# Reshaping a helical minibinder against a DUF4384 protein

Our starting design is a 70-residue, three-helix minibinder that lays its first and third helices against a DUF4384 domain-containing protein from a Pyrinomonadaceae bacterium.

The target sequence: MKKQALRIFTTVAFFAVLAAAPAYAQSGSRIVGRATIPFDFVIKNEKAASGQYTVERINSSSGTTVLLLRSADGRGIEMFMPMTVQAGESVDRGKLVFHRYGDQYFLYQIWQSGDQLGHELPKSRRERVLRQEVARAMSQHQKVTIALNR

The starting binder: SYESDRRLFKQYQFLLQMEALRSLVSPFSKDSDVYKKFEKLEKRAKANPKHADKFWEEYSELFDDIMDAL

Predicted structure:
Amino acid sequence: MKKQALRIFTTVAFFAVLAAAPAYAQSGSRIVGRATIPFDFVIKNEKAASGQYTVERINSSSGTTVLLLRSADGRGIEMFMPMTVQAGESVDRGKLVFHRYGDQYFLYQIWQSGDQLGHELPKSRRERVLRQEVARAMSQHQKVTIALNR
Amino acid sequence: SYESDRRLFKQYQFLLQMEALRSLVSPFSKDSDVYKKFEKLEKRAKANPKHADKFWEEYSELFDDIMDAL
Repeated sequence: MKKQALRIFTTVAFFAVLAAAPAYAQSGSRIVGRATIPFDFVIKNEKAASGQYTVERINSSSGTTVLLLRSADGRGIEMFMPMTVQAGESVDRGKLVFHRYGDQYFLYQIWQSGDQLGHELPKSRRERVLRQEVARAMSQHQKVTIALNR
Repeated sequence: SYESDRRLFKQYQFLLQMEALRSLVSPFSKDSDVYKKFEKLEKRAKANPKHADKFWEEYSELFDDIMDAL
């Protein structure tokens, strides 16, 4: 078993043991959605290739969220604890939101269809540097959305 | 106010993340790097509740450190 697969399994088991009633704690992960991302991107501080991805929620506790971004070929796996943010209204269609700086894309937010709450990632060190460079050049980054389908 | 409500929501989210991190570090030795990092972060966050944004990135990095230590 690969080291990342073992860490994910251990983390899921750990959260399941700590969660509330046993029946609900044994749900494991839930697929939030699937996306085809047509560009290479950065998630947290890790590079990820273009391709097909699933977003999974691996905790069932109402108090915290741990998400897993998994590539369809199994080669890219990233686990993270995002900040929960409010949209103000329900999101009609699930989406991934990226910040774009030239040809570099940074995963920023994840929204599930029908939810009023979303998940936001902090800026990586690379994005912070690029944001400063863009500010010095008196320009702006762009936002790009990718559909996140159940 | 709207701005005040958003700040309180973020503070609550940071508290929930801190509780989750406490649970994740609890099986580690108190001498471990991740446990010590958690204690330092918890103390700083409790001392500065208005500045939740200041600690977001540190919470995320500590989670990564904990996963790497498992």

In the middle of the interface, the binder's Gln17, Trp56 and Phe63 gather around the target's stretch from Met79 to Met83. Helix 1 also reaches target Thr84, Thr64 and Phe14, while acidic residues on helix 3 pair with target Arg7, Lys44, Arg125 and Arg128.

All structures and binding changes here are computed predictions, with nothing measured. Each candidate is compared with the reference, the best design up to that point, and every change is to the binder.

## The patch around target Met83

How does Gln17Glu + Trp56Arg rate for affinity: positive, negative or null? Strongly negative, the prediction says. In the reference, Gln17 hydrogen-bonds to the backbone of target Pro82, and Trp56 lies against target Met83, Glu120, Leu121 and Pro122. The candidate cannot be placed reliably on the target. Glutamate lacks glutamine's hydrogen-bond donor, and both changes bring charge to a largely nonpolar patch, so either could be responsible.

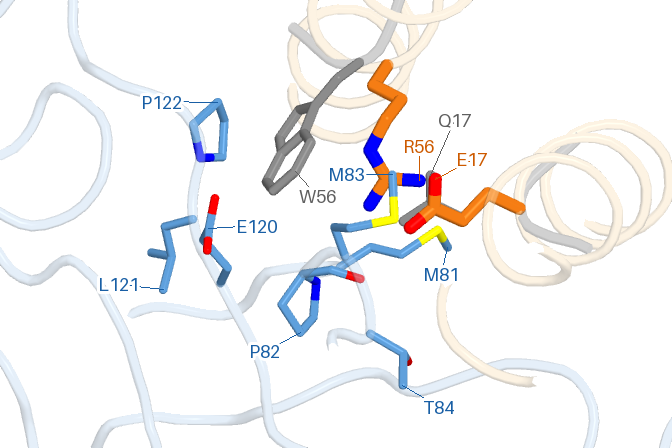
Gln17Glu + Trp56Arg laid onto the reference pose near target Met81, Pro82 and Met83, with old side chains gray, new ones orange and target residues blue. In every panel, a dashed line is a polar contact in that particular model; the text goes by what most predictions agree on, which may be fewer bonds.

Should Phe14Leu + Trp56His + Tyr59Met go into an affinity-maturation round? Yes; predicted binding improves, and this becomes the reference. His56 keeps tryptophan's contacts with target Met83 and Pro122 and adds a hydrogen bond to the Met83 backbone. Leu14 gives up its contact with that methionine, Met59 grazes target Met81, and Glu61 loses its salt bridge. The new hydrogen bond is a plausible benefit, though no change is tested alone.

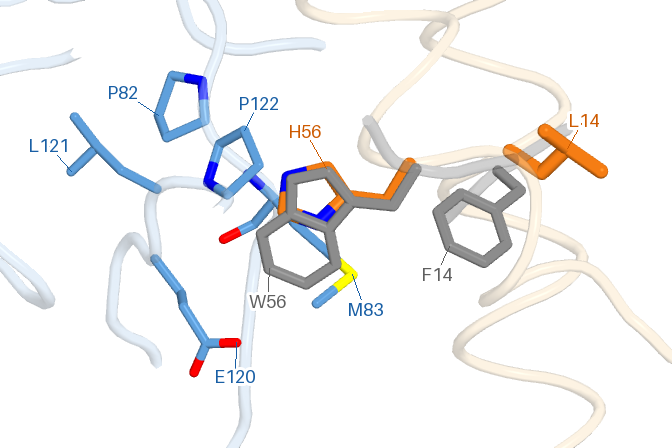
Trp56His + Phe14Leu beside target Pro82, Met83 and Pro122.

## Along helix 1 and across to helix 3

Would Phe9Ile + Leu21Phe + Pro27Ala tighten or loosen the grip on the target? Loosen it greatly, by prediction. Phe9 rests on target Thr84, Gln86 and Leu117, Leu21 rests on target Met81, and Pro27 has no lasting contact. No dependable pose emerges afterward. Isoleucine may cover too little surface, or phenylalanine may crowd Met81.

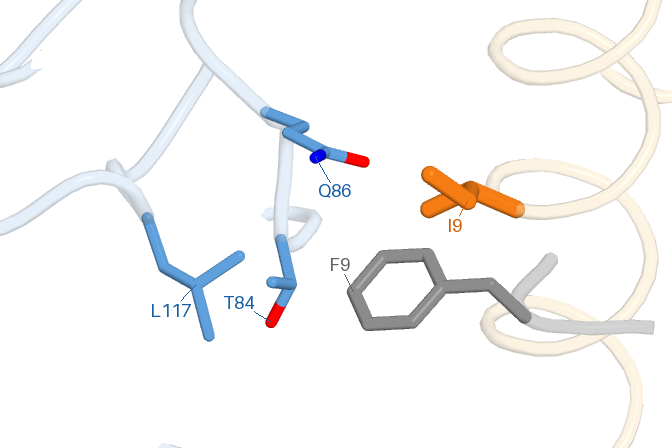
Phe9Ile near target Thr84, Gln86 and Leu117.

Is Glu19Arg + Ser23Gly + Leu24Tyr a plus or a minus for affinity? Most likely neither, in the model, so the reference stays. Gly23 drops serine's contacts with target Phe14 and Leu18. Tyr24 leaves that phenylalanine and only brushes the area around target Thr64 and Met81. Position 19 stays clear of the target with either charge. This edge appears forgiving.

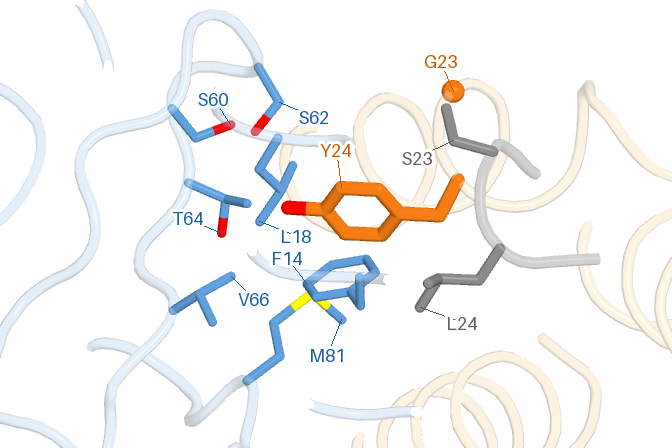
Leu24Tyr + Ser23Gly among target Phe14, Leu18, Thr64 and Met81.

Does Glu19Leu + Phe63Tyr deserve a place in maturation? No; predicted binding falls sharply. Phe63 nestles against target Val66, Met79, Phe80 and Met81, but the candidate finds no convincing placement. Since Glu19 makes no lasting contact, suspicion falls on the tyrosine, whose hydroxyl could be costly to bury in so greasy a site.

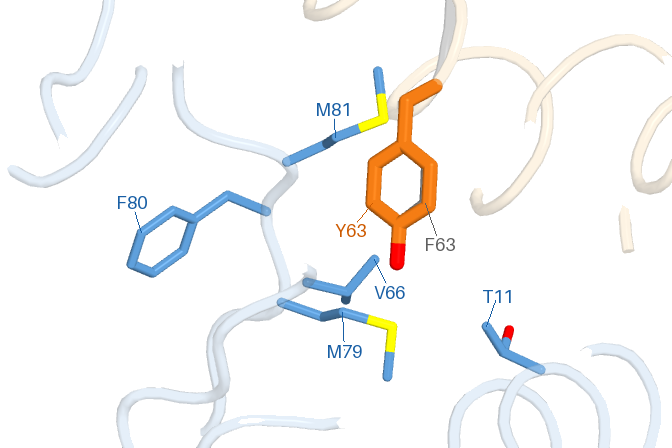
Phe63Tyr laid onto the reference pose beside target Val66, Met79, Phe80 and Met81.

What would Leu16Tyr + Gln17Ile + Asp64Glu do to the grip? The model expects it to loosen. Ile17 touches target Met81 and Met83, but its side chain cannot replace glutamine's hydrogen bond to the Pro82 backbone. Glu64 keeps the salt bridge to target Lys44 while coming close to the like charges of target Glu46 and Glu78. Tyr16 settles against target Gly63. The lost bond and the repulsion could both outweigh the added packing.

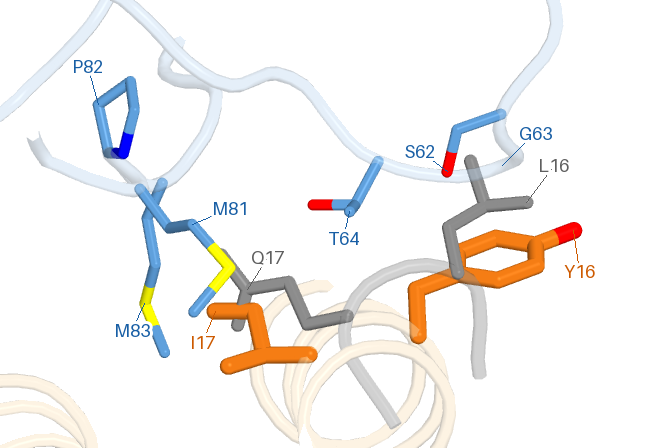
Gln17Ile + Leu16Tyr near target Gly63, Met81, Pro82 and Met83.

Where does Leu16Val + Glu19Ile + Leu70Ser land on affinity? Predicted affinity stays about level, and the reference stands. Val16 turns a glancing contact with target Thr64 into a firmer one, Ser70 loses a faint touch on target Arg7 and Thr10, and Ile19 stays off the target. Tolerating a hydrophobic residue at 19 adds to the suspicion against Tyr63 earlier.

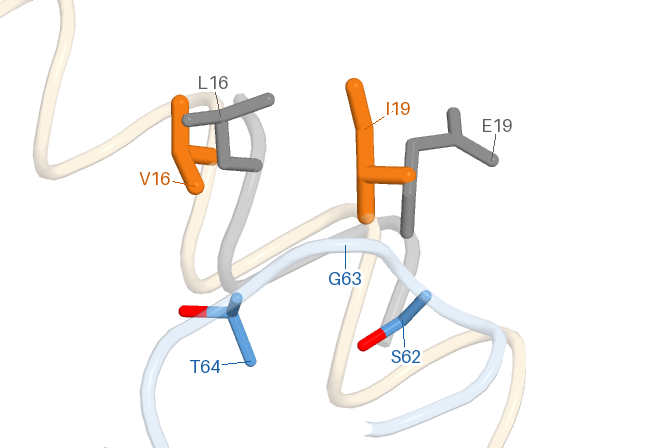
Leu16Val + Glu19Ile with target Ser62, Gly63 and Thr64.

## The surface near target Thr64 and Met81

Should Ala20Leu + Met59Ile go forward? It is optional, since predicted binding hardly moves, and we keep the reference. Alanine touches only target Thr64, whereas leucine also reaches target Tyr24 and Met81. Ile59 skims Met81 as methionine does. The pose shifts and Phe9 loses target Leu117, perhaps offsetting the added contact.

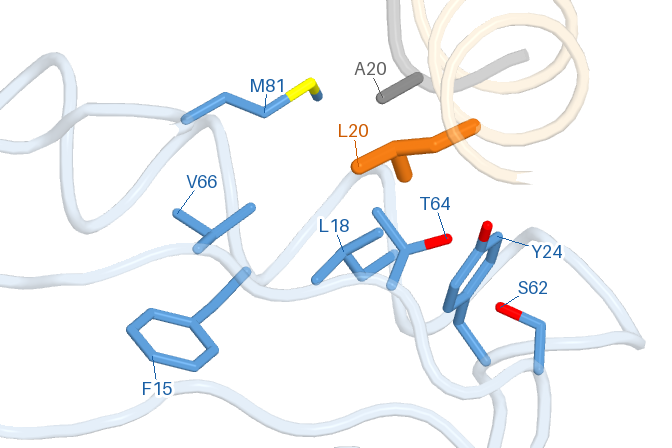
Ala20Leu among target Tyr24, Thr64 and Met81.

Would Gln17Ser + Leu21Ala + Glu57His make for a firmer or a weaker hold? Far weaker, according to the model, which offers no trustworthy pose. Gln17 and Leu21 both cover target Met81, and their shorter replacements probably leave it exposed. Serine may also fall short of the target backbone, and histidine cannot reproduce Glu57's salt bridge to target Arg128.

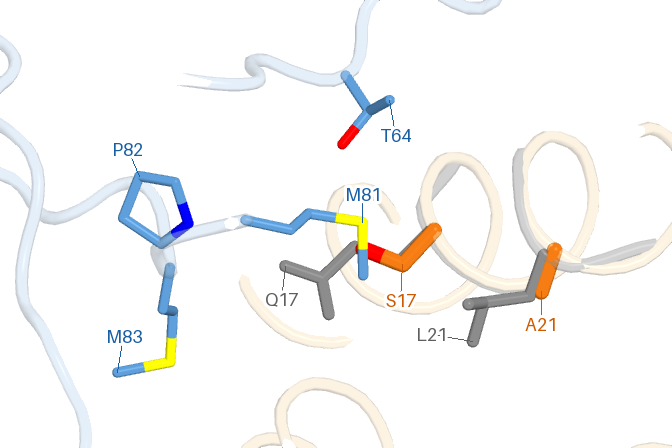
Gln17Ser + Leu21Ala laid onto the reference pose near target Met81 and Pro82.

How does Ala20Met + Phe63Val rate? Negative for predicted affinity. The pose shifts, and Met20 extends from target Thr64 to Val66 and Met81. Val63 retains only target Met79 from the phenylalanine's broad footprint. With leucine apparently tolerated at 20, losing the ring is the likelier cause.

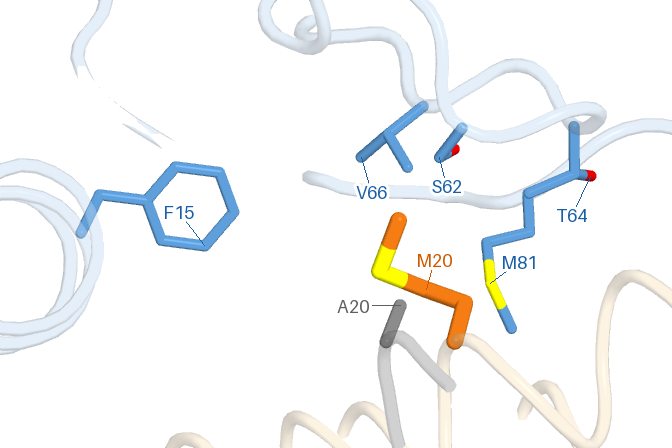
Ala20Met beside target Thr64, Val66 and Met81.

## Toward the target's N-terminal helix

Is Ala20Phe + Leu24Phe worth maturing? It is optional; computed binding is much the same, so the reference holds. Phe20 spreads from target Thr64 onto Phe14, Val66 and Met81, and Phe24 adds target Val17 to leucine's contact with Phe14. The binder shifts, and Phe9 again loses target Leu117. Large rings evidently fit, without a net gain.

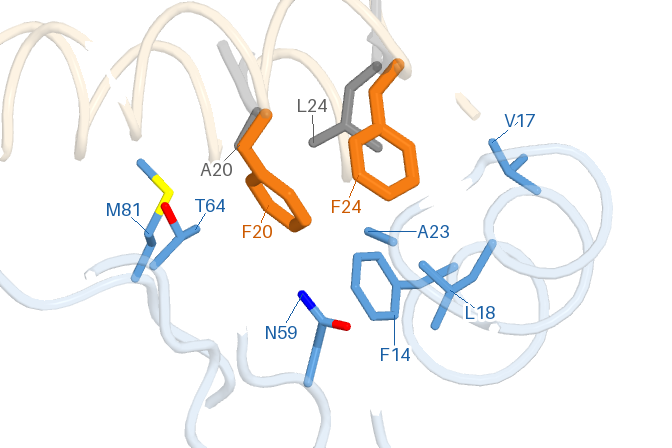
Ala20Phe + Leu24Phe near target Phe14, Val17, Thr64 and Met81, with the old binder laid onto the new pose.

Would Glu57Asp + Met67Phe tighten or loosen the grip? Loosen it, the prediction suggests. Asp57 still touches target Pro122 but loses the salt bridge to Arg128, probably because it is one carbon shorter. Phe67 lies against target Thr10, Thr11 and Phe14, while the backbone hydrogen bond from Met67 to target Arg7 disappears. The new packing does not seem to repay these polar losses.

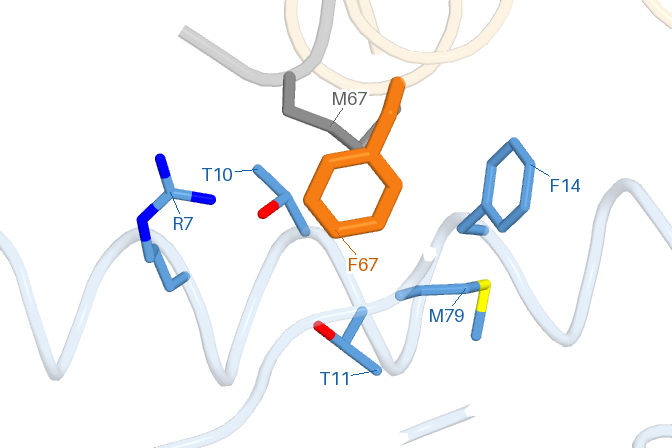
Met67Phe beside target Arg7, Thr10, Thr11 and Phe14.

## The rim and the supporting helices

Is Asp33Pro + Ala52Pro positive, negative or null for affinity? Positive, as modelled, and it becomes the reference. Neither original residue holds a contact with the target, and of the prolines only Pro52 grazes target Met83. Elsewhere, Lys10 gains a salt bridge to target Glu120, and Glu57 sits more closely against target Arg128. Proline restricts the backbone, so it may steady the helices in a useful arrangement.

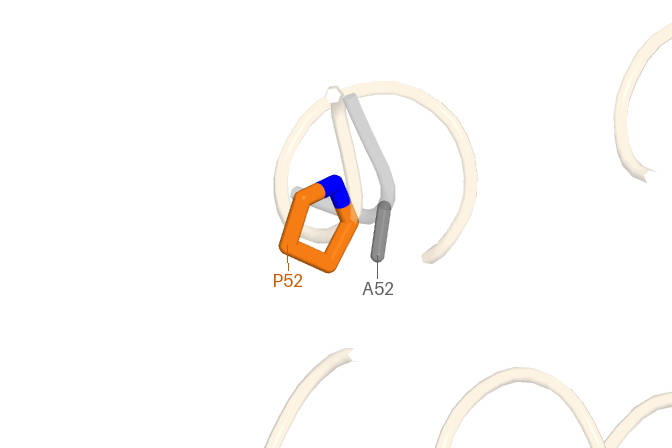
Ala52Pro with the old binder laid onto the new pose and no target residue near enough to draw.

Should Lys10Gly + Ala20Ser join the maturation round? No; it is predicted to undermine binding. Gly10 forfeits both the salt bridge to target Glu120 and the contact with Met83, and glycine tends to destabilize helices. Ser20 keeps target Thr64 and adds a hydrogen bond to Ser62, but the pose shifts and His56 loses its bond to the target backbone. The missing lysine is a likely contributor.

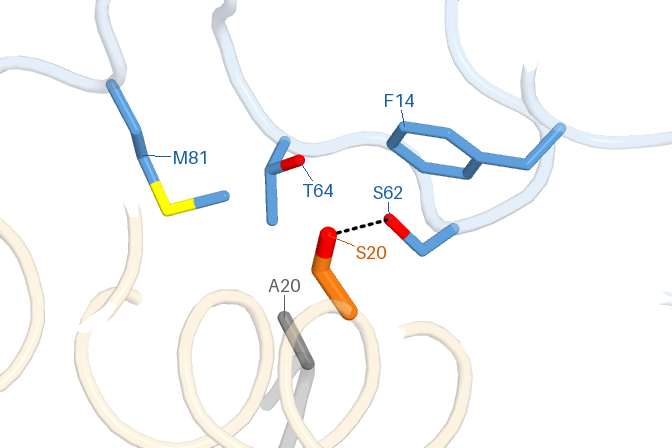
Ala20Ser near target Ser62, Thr64 and Met81.

What does Ala20Val + Arg22Lys do to the grip? It is expected to tighten it, giving a new reference. Val20 keeps target Thr64 and adds Phe15 and Met81, while position 22 stays off the target. His56 moves its hydrogen bond from the backbone of target Met83 to that of Met81. Valine may fill the space without the shift seen alongside larger residues, though Lys22 could also contribute.

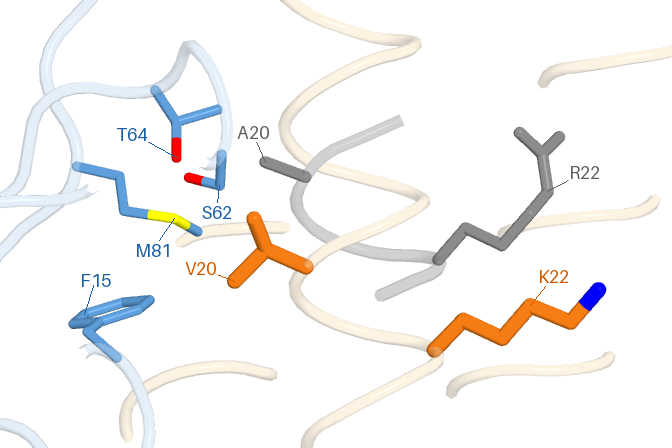
Ala20Val + Arg22Lys with target Phe15, Thr64 and Met81.

How does Leu15Arg + Ala45Phe + Lys54Ala rate for affinity? Positive in the prediction, so it takes over as the reference. None of these positions holds a target contact before or after, so contacts do not explain the gain.

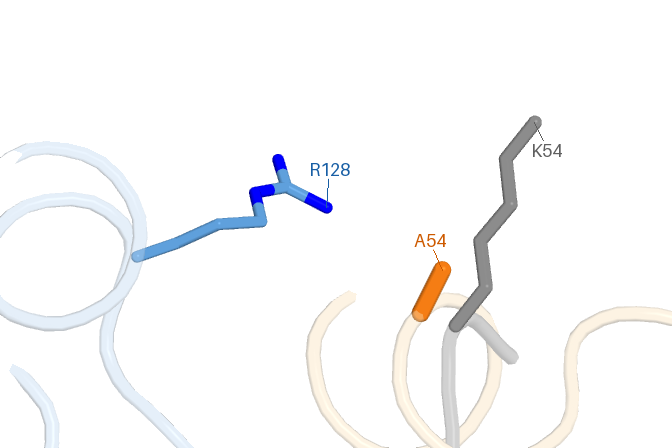
Lys54Ala with target Arg128.

## What this target wants

That last reference is the best design overall, with a confidently modelled interface and much better predicted binding than the start. It carries Phe14Leu + Leu15Arg + Ala20Val + Arg22Lys + Asp33Pro + Ala45Phe + Ala52Pro + Lys54Ala + Trp56His + Tyr59Met.

Its sequence: SYESDRRLFKQYQLRLQMEVLKSLVSPFSKDSPVYKKFEKLEKRFKANPKHPDAFHEEMSELFDDIMDAL

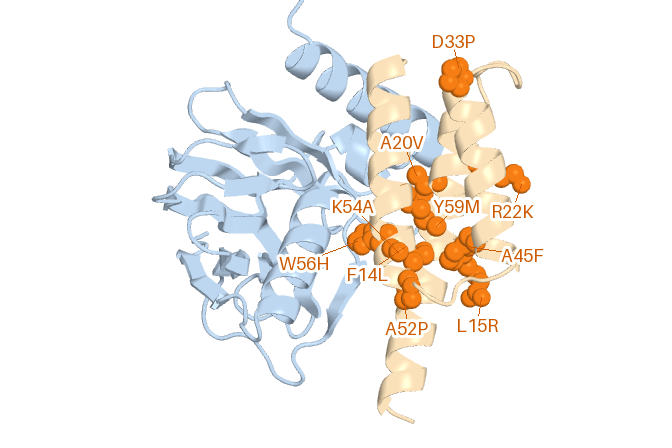
The final complex, with the target pale blue, the binder pale orange and side chains that differ from the start as orange spheres.

The predictions favor nonpolar cover for target Met79 and Met81, from Phe63, Leu21 and a compact hydrophobic residue such as Val20. Beside these, they favor polar side chains that hydrogen-bond to the target's backbone from Met81 to Thr84: Gln13, Gln17 and His56.

Around the rim, the favored design matches charges, pairing Lys10 with target Glu120, Glu57 with Arg128, Glu61 with Arg125, Asp64 with Lys44 and Asp68 with Arg7. Binder positions 19, 23, 24 and 70 appear more permissive.

Because changes always come in groups, the warnings are inferences. The predictions argue against replacing Gln17, Leu21 or Phe63, placing arginine at 56, and breaking the salt bridges at 10 and 57. They also give little reason to add bulk at 20 or 24 simply to touch more of the target.